Researcher: The target is an acyl-CoA thioesterase from Microbacteriaceae, perhaps only one domain of it. The binder is a nanobody, numbered straight along the chain.

Target: MARAHVEIELRWGDQDAYGHINNVAFARYLEEARVRLFWLGTAREQTGLEGYFRSDDPAGPKMLVAAQHIEFLRVLEYSEHPITIAMWIGKLGGSSIEVHYEVIDGSTTAENGEARVVARAITTVVIVNGETMQPQRLDSEGRKIAKQWSDDPLKLGR
Starting binder: QVQLQESGGGLVQAGGSLRLSCAASAALSDIIFMGWYRQAPGKERAAAAAAFGELVTAAADSVKGRFTISRDNAKNTVYLQMNSLKPEDTAVYYCAAALWEDTDIIYWGQGTQVTVSS

This is the structural model for those sequences.
Amino acid sequence: MARAHVEIELRWGDQDAYGHINNVAFARYLEEARVRLFWLGTAREQTGLEGYFRSDDPAGPKMLVAAQHIEFLRVLEYSEHPITIAMWIGKLGGSSIEVHYEVIDGSTTAENGEARVVARAITTVVIVNGETMQPQRLDSEGRKIAKQWSDDPLKLGR
Amino acid sequence: QVQLQESGGGLVQAGGSLRLSCAASAALSDIIFMGWYRQAPGKERAAAAAAFGELVTAAADSVKGRFTISRDNAKNTVYLQMNSLKPEDTAVYYCAAALWEDTDIIYWGQGTQVTVSS
């Protein structure tokens, strides 16, 4: 059971009028993490999922974001230091995947010496057949790889 | 177990419009997928339009721009608005759904006939 990690550089333009990273930018960071780890394989860490959903076949499996829940824990200030997104599968259904995240500000350390988590999130992804538009069960290969990147679920909304 | 009940089918002239309804026995918040499928005489059942979660919709190329799927959470009902109907749209239209809890199970309605006359 492992959590995948990707570093994402902040953009100067992501700041709001107070100099804080705007909340709407977090959705883009989460998407970039999914793309680098699950789709394009451009992250340093390789998950094995990065080629699985990348298909030119119109009938091949597609990932559809069906829901997203983001909880903001601390203000994130702009820094030249990248953030780290820890990403894992918190729940693996038949044709659905809950992707869980911690967004970590690596520019500072929390008072207790632990990583400074600024946000937590869950994205629910449904795997669909591109031809029938129906939910499609993740096959045995995909499930095997997904289980390698599974870990305990976050408890949001507390 | 979800029960699905289609309504709104009938006979319509080419160029006309119909709205199909699919009433679900479960709350739409429990349903990840709702779709409309159609089967023309002598043909296999094919996708027409689908909705995933609250915002994501898709439509088959043959009906794109003419058919729109929508939902009414208070009534647990999904709609298919069919505009600019053509004789080739003649088919039995079926509602399908899957629950968040178990997306492997697809529930189907019994179908409603749509006949488009020239």

Which part of the target does the binder sit on?

Modeller: A patch with two characters. Strand residues L64, A66, T124, V126 and V128 give a mostly greasy surface, while the loops add S95 and the stretch from T132 to R137. On the binder, F52 (CDR2) packs against L64, V128 and M133, with A50 on M133 and V56 on L64. I32 (CDR1) covers V126, and F33 beside it lies on Q134 and P135. The framework's Y37 packs on Q134 and hydrogen-bonds the backbone of T132. In CDR3, W100 rests on A66 and T124, T103 hydrogen-bonds S95, and D104 forms a salt bridge with R137. All of this is computed: structures and binding effects alike are model predictions, and nothing has been tested in a laboratory.

Researcher: Round one is F33S, in CDR1. Summarise its binding consequence for the target.

Modeller: Reduced binding, by a large predicted margin; the start remains the best design so far. F33 packs on the target's Q134 and P135. With S33, the model no longer settles on a reliable way of docking. Serine is small and polar, so it probably can't replace the surface the aromatic ring covered.

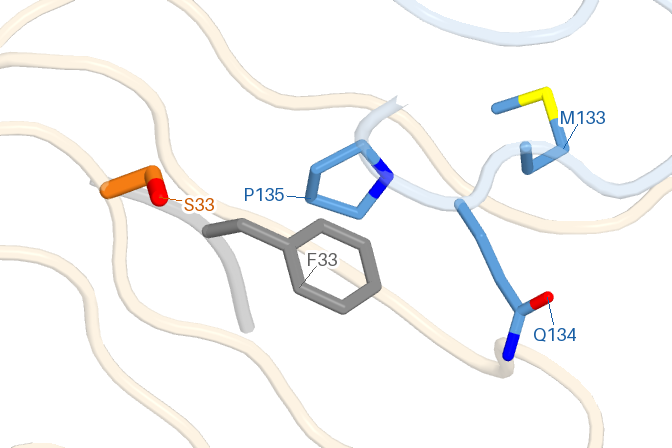
Close-up of F33S near target residues M133, Q134 and P135, with the old side chain gray, the new one orange and the target blue. Throughout, dashed lines are the polar contacts of just the one model drawn; the description keeps to bonds found in a majority of the models.

Researcher: Round two is F33V/V56I/I106Q, one substitution in each CDR. Would it strengthen how the binder grips the target?

Modeller: No, the grip is predicted to be much weaker, and the start is kept. F33 covers Q134 and P135, V56 packs on L64, and I106 just grazes Q134 and P135. None of the replacements has a dependable placement. Valine covers less than phenylalanine, which may contribute, but the three changes can't be separated.

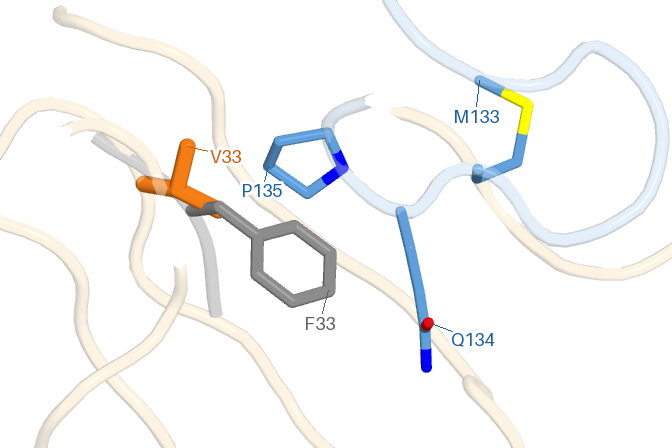
Close-up of F33V near target residues M133, Q134 and P135.

Researcher: Round three is F52Y, in CDR2. Tighter or looser binding?

Modeller: Tighter, the model predicts, and F52Y is carried forward. F52 packs on L64, V128 and M133. Y52 still packs on L64 and V128, and its side chain now hydrogen-bonds the backbone of M133. Tyrosine is phenylalanine plus a hydroxyl, so the likely benefit is a polar contact gained while the ring stays.

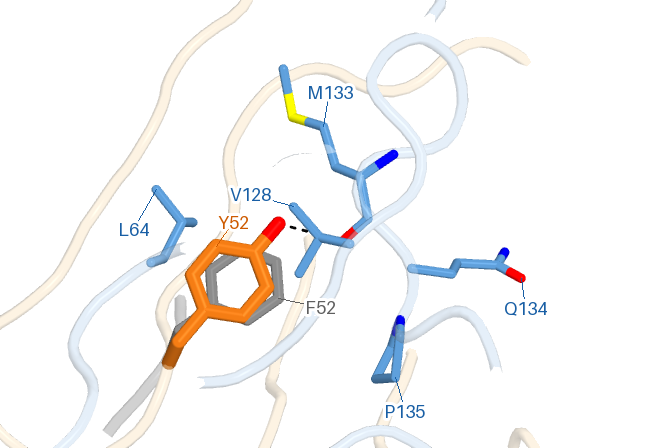
Close-up of F52Y near target residues L64, V128, M133, Q134 and P135.

Researcher: Round four is Y52R/T103N, pairing CDR2 with CDR3. Would you keep it or drop it?

Modeller: Drop it; predicted binding suffers badly, and Y52 and T103 stay. Y52 has the contacts just described, and T103 hydrogen-bonds S95 while packing on S95 and P135. The variant has no trustworthy docked arrangement. Arginine's positive charge probably sits poorly against the greasy L64 and V128, though the asparagine may share the blame.

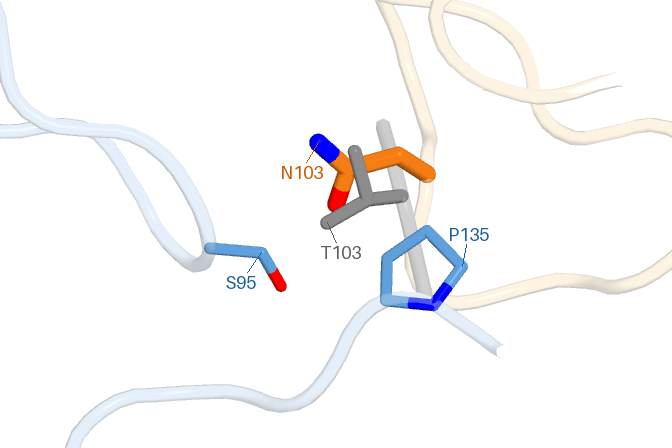
Close-up of T103N near target residues S95 and P135, with the variant laid onto the earlier design's pose.

Researcher: Round five is L55V/V56T, neighbours in CDR2. Summarise the binding consequence.

Modeller: Enhanced binding, as predicted, and both substitutions join F52Y in the best design so far. Position 55 has no steady contact with the target before or after. At 56, valine only skims L64 and V65, whereas the threonine side chain hydrogen-bonds the backbone of V65. That new polar contact is the likelier source of the gain, but the two were not tried apart.

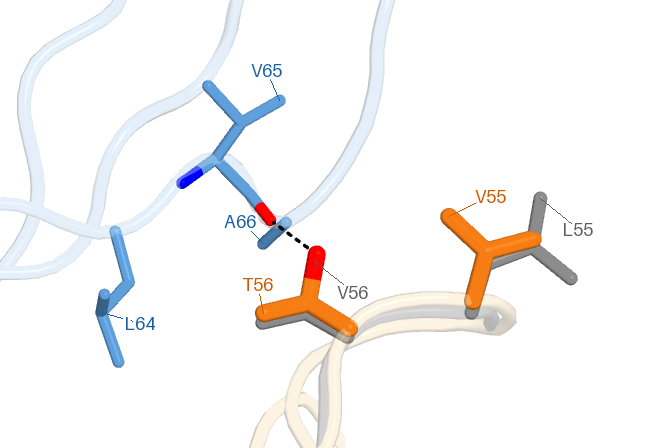
Close-up of V56T and L55V near target residues L64, V65 and A66.

Researcher: Round six is Y52F, which puts the original residue back at 52. Would it strengthen the grip?

Modeller: No, it is predicted to weaken it, so Y52 stays. Y52 packs on L64, V126 and V128 and hydrogen-bonds the backbone of M133. F52 packs on L64, V128 and M133, without the hydrogen bond. Y37 gains packing on Q134 and A58 on M133, yet neither makes up the difference. The missing hydroxyl is the natural suspect, since nothing else was changed.

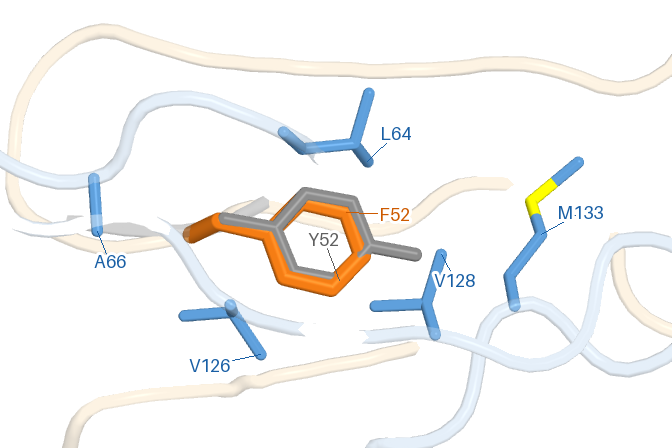
Close-up of Y52F near target residues L64, A66, V126, V128 and M133.

Researcher: Round seven is A59W/T103Y/I106A, one in CDR2 and two in CDR3. Tighter or looser?

Modeller: Much looser, by prediction, and the best design so far is unchanged. A59 brushes M133, T103 hydrogen-bonds S95 and packs on S95 and P135, and I106 lightly meets Q134 and P135. After the change, no contact can be assigned with confidence. Two bulky aromatics in place of small residues may not fit, but the model doesn't show which substitution does the harm.

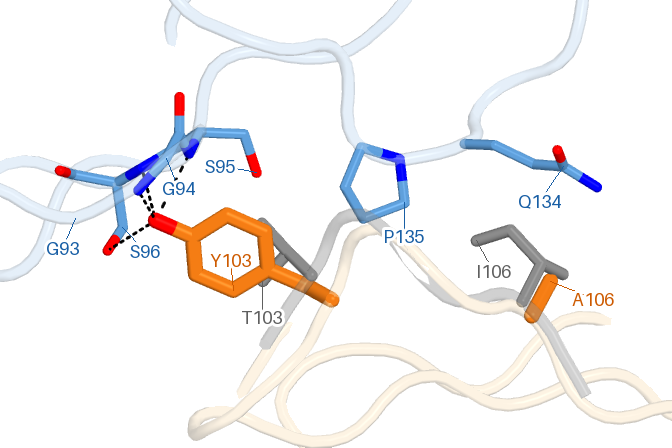
Close-up of T103Y and I106A near target residues G93, G94, S95, S96, Q134 and P135.

Researcher: Round eight is Y52R/D104P/I106V. Keep it or drop it?

Modeller: Drop it; a large loss of binding is predicted. Y52 has its packing and its hydrogen bond to M133's backbone, D104 has the salt bridge with R137, and I106 has only a light touch on Q134 and P135. The variant's pose is too uncertain to read. Proline carries no charge, so it cannot pair with R137; that may matter, as may the arginine at 52.

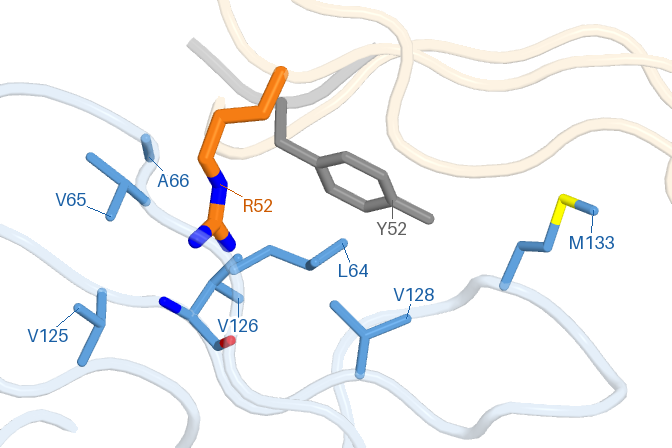
Close-up of Y52R near target residues L64, V65, A66, V125, V126, V128 and M133, with the variant laid onto the earlier design's pose.

Researcher: Round nine is A50R/Y52L/T103Y. Summarise the binding consequence.

Modeller: Reduced binding, and heavily so in the prediction; nothing is carried forward. A50 packs on M133, Y52 spans the strands, and T103 bonds to S95. None of their replacements is placed reliably. Leucine at 52 is greasy but has no hydroxyl to bond with M133's backbone, a plausible part of the loss among three simultaneous changes.

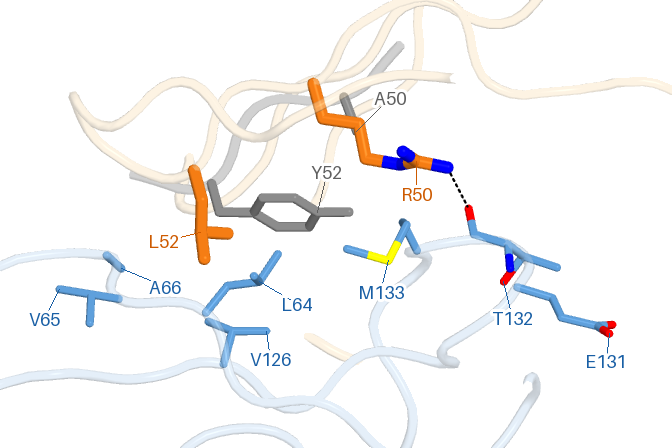
Close-up of Y52L and A50R near target residues L64, V65, A66, V126, E131, T132 and M133.

Researcher: Round ten is G53Y/I106N, in CDR2 and CDR3. Would it strengthen the grip?

Modeller: No, it is predicted to weaken it greatly, so G53 and I106 remain. G53 makes slight contact with A66, and I106 with Q134 and P135. The model finds no convincing pose for the pair. Glycine has no side chain, so a tyrosine there may simply be too large, though I106N could also contribute.

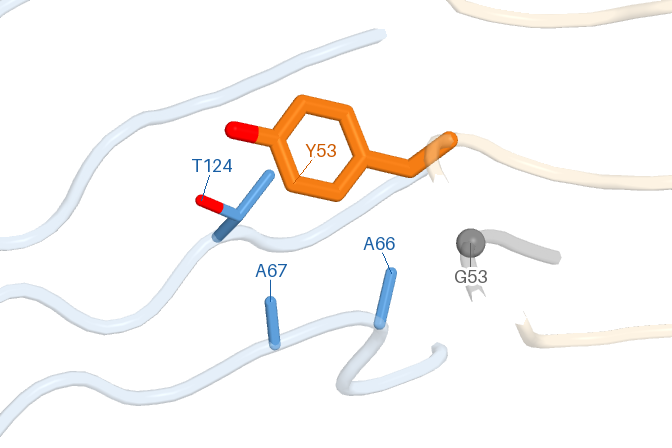
Close-up of G53Y near target residues A66, A67 and T124.

Researcher: Round eleven is A58W/W100Y/T103D, one in CDR2 and two in CDR3. Tighter or looser?

Modeller: Tighter, with a large predicted gain, and all three are carried forward. A58 hardly reaches M133, while W58 packs on it. W100 packs on A66 and T124, while Y100 makes only light contact there and with A67. T103 has its bond to S95; the D103 side chain hydrogen-bonds S95 and S96 as well as the backbones of G94, S95 and S96, and its own backbone bonds to S95. Elsewhere, V55 now packs on V65, E54 pairs backbone to backbone with A66, and A50 leaves M133. Aspartate's charged, hydrogen-bonding group seems well suited to this polar loop, but the gain belongs to the trio.

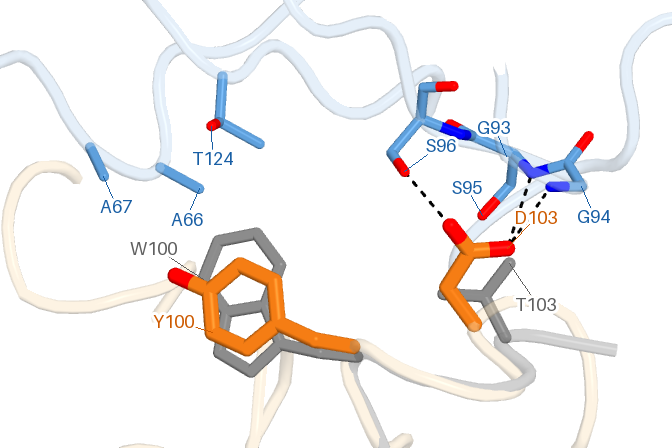
Close-up of T103D and W100Y near target residues A66, A67, G93, G94, S95, S96 and T124.

Researcher: Round twelve is I32L/D103R/D104W, in CDR1 and CDR3. Keep it or drop it?

Modeller: Drop it; predicted binding suffers. I32 packs on A66 and V126, and L32 on V126 and P135. D103's hydrogen bonds vanish, and R103 has no steady contact. D104's salt bridge with R137 also goes, although W104 packs on G94, S95, Q136 and R137. Losing two negative charges probably costs more than the tryptophan's packing returns.

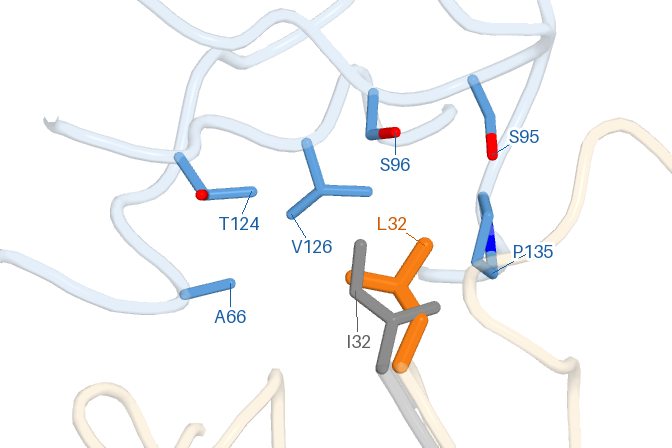
Close-up of I32L near target residues A66, S95, S96, T124, V126 and P135.

Researcher: Round thirteen is I32Q/D103S. Summarise the binding consequence.

Modeller: Reduced binding, the model predicts, and I32 and D103 stay. Q32 gains a hydrogen bond to S95 and packs on V126 and P135, but no longer on A66. S103 keeps one hydrogen bond to S95 and loses G94 and S96. Serine, shorter and uncharged, probably cannot do aspartate's work here, though I32Q may add to the loss.

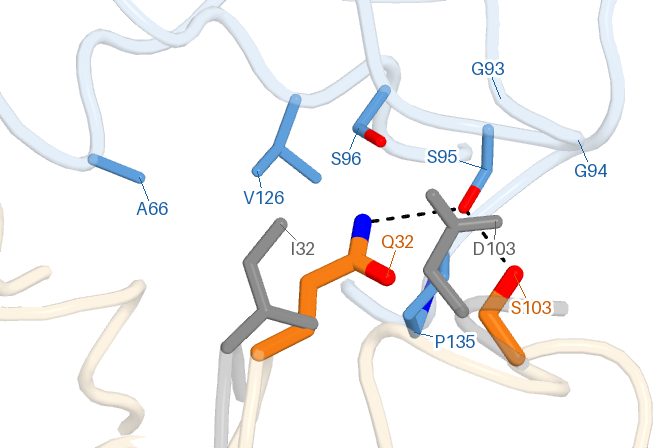
Close-up of D103S and I32Q near target residues A66, G93, G94, S95, S96, V126 and P135.

Researcher: Round fourteen is F33D/D103S. Would it strengthen the grip?

Modeller: No, a much weaker grip is predicted, and neither is adopted. The binder docks differently. F33 leaves Q134 and P135; D33 instead hydrogen-bonds S96 and the backbones of G94 and S95. S103 bonds to R143 and L92's backbone. Those new bonds don't explain the loss by themselves. Trading an aromatic ring for a charge at 33 may have cost the original docking.

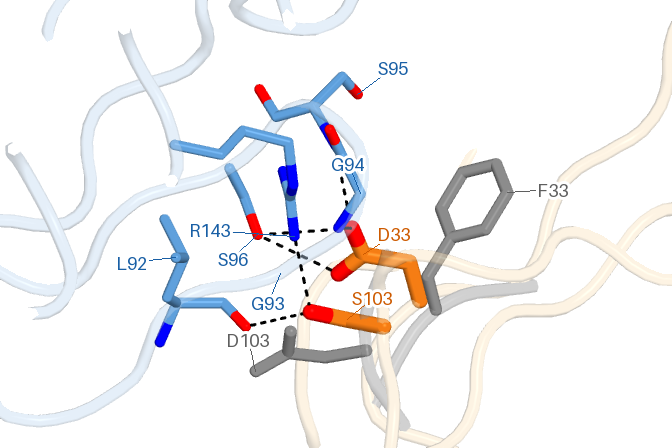
Close-up of D103S and F33D near target residues L92, G93, G94, S95, S96 and R143, with the old binder laid onto the new pose.

Researcher: Round fifteen is Y52I/W58D, both in CDR2. Tighter or looser?

Modeller: Much looser, in the model's view, so Y52 and W58 stay. I52 packs on V126 and P135, without Y52's hydrogen bond or its hold on L64 and V128. W58 packs on M133, while D58 scarcely meets it. The pose shifts, and Y37 loses its bond to T132's backbone. Both positions give up an aromatic ring, which probably hurts, but their shares can't be divided.

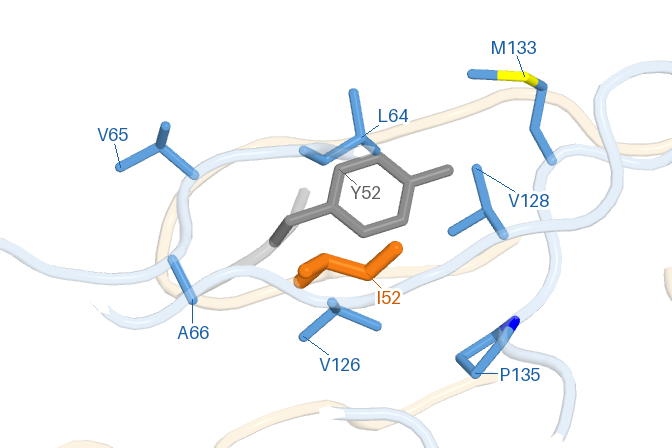
Close-up of Y52I near target residues L64, V65, A66, V126, V128, M133 and P135.

Researcher: Which design stands as the overall best?

Modeller: The one from round eleven, carrying F52Y, L55V/V56T and A58W/W100Y/T103D. It is predicted to bind far better than the start.

Best design: QVQLQESGGGLVQAGGSLRLSCAASAALSDIIFMGWYRQAPGKERAAAAAAYGEVTTWAADSVKGRFTISRDNAKNTVYLQMNSLKPEDTAVYYCAAALYEDDDIIYWGQGTQVTVSS

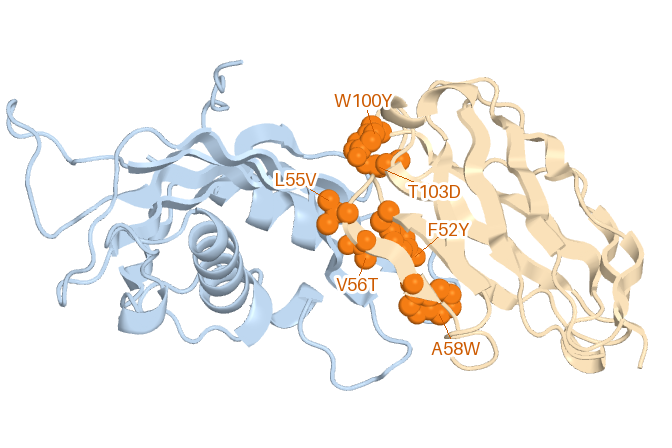
The whole complex, target pale blue and binder pale orange, with the changed side chains F52Y, L55V, V56T, A58W, W100Y and T103D as orange spheres.

Researcher: So what does this target want from a binder?

Modeller: The predictions favor an aromatic ring at 33, over Q134 and P135; F33S alone is enough to undo the docking. At 52 they favor tyrosine, which pairs a ring for the strands with a hydroxyl for M133's backbone. Changing between tyrosine and phenylalanine, in both directions, supports that. Threonine at 56 and tryptophan at 58 look helpful, for V65's backbone and for M133, but each arrived in company.

In CDR3, aspartate at 103 suits the G94 to S96 loop, and aspartate at 104 answers R137's positive charge. Replacements for either fared worse, always alongside other changes. The same caution covers I32 and I106, where keeping isoleucine is the safer choice.

Avoid arginine at 52, and be wary of bulk at 50, 53 and 59, though none of these was tried alone. Whether any of these designs really binds remains unknown.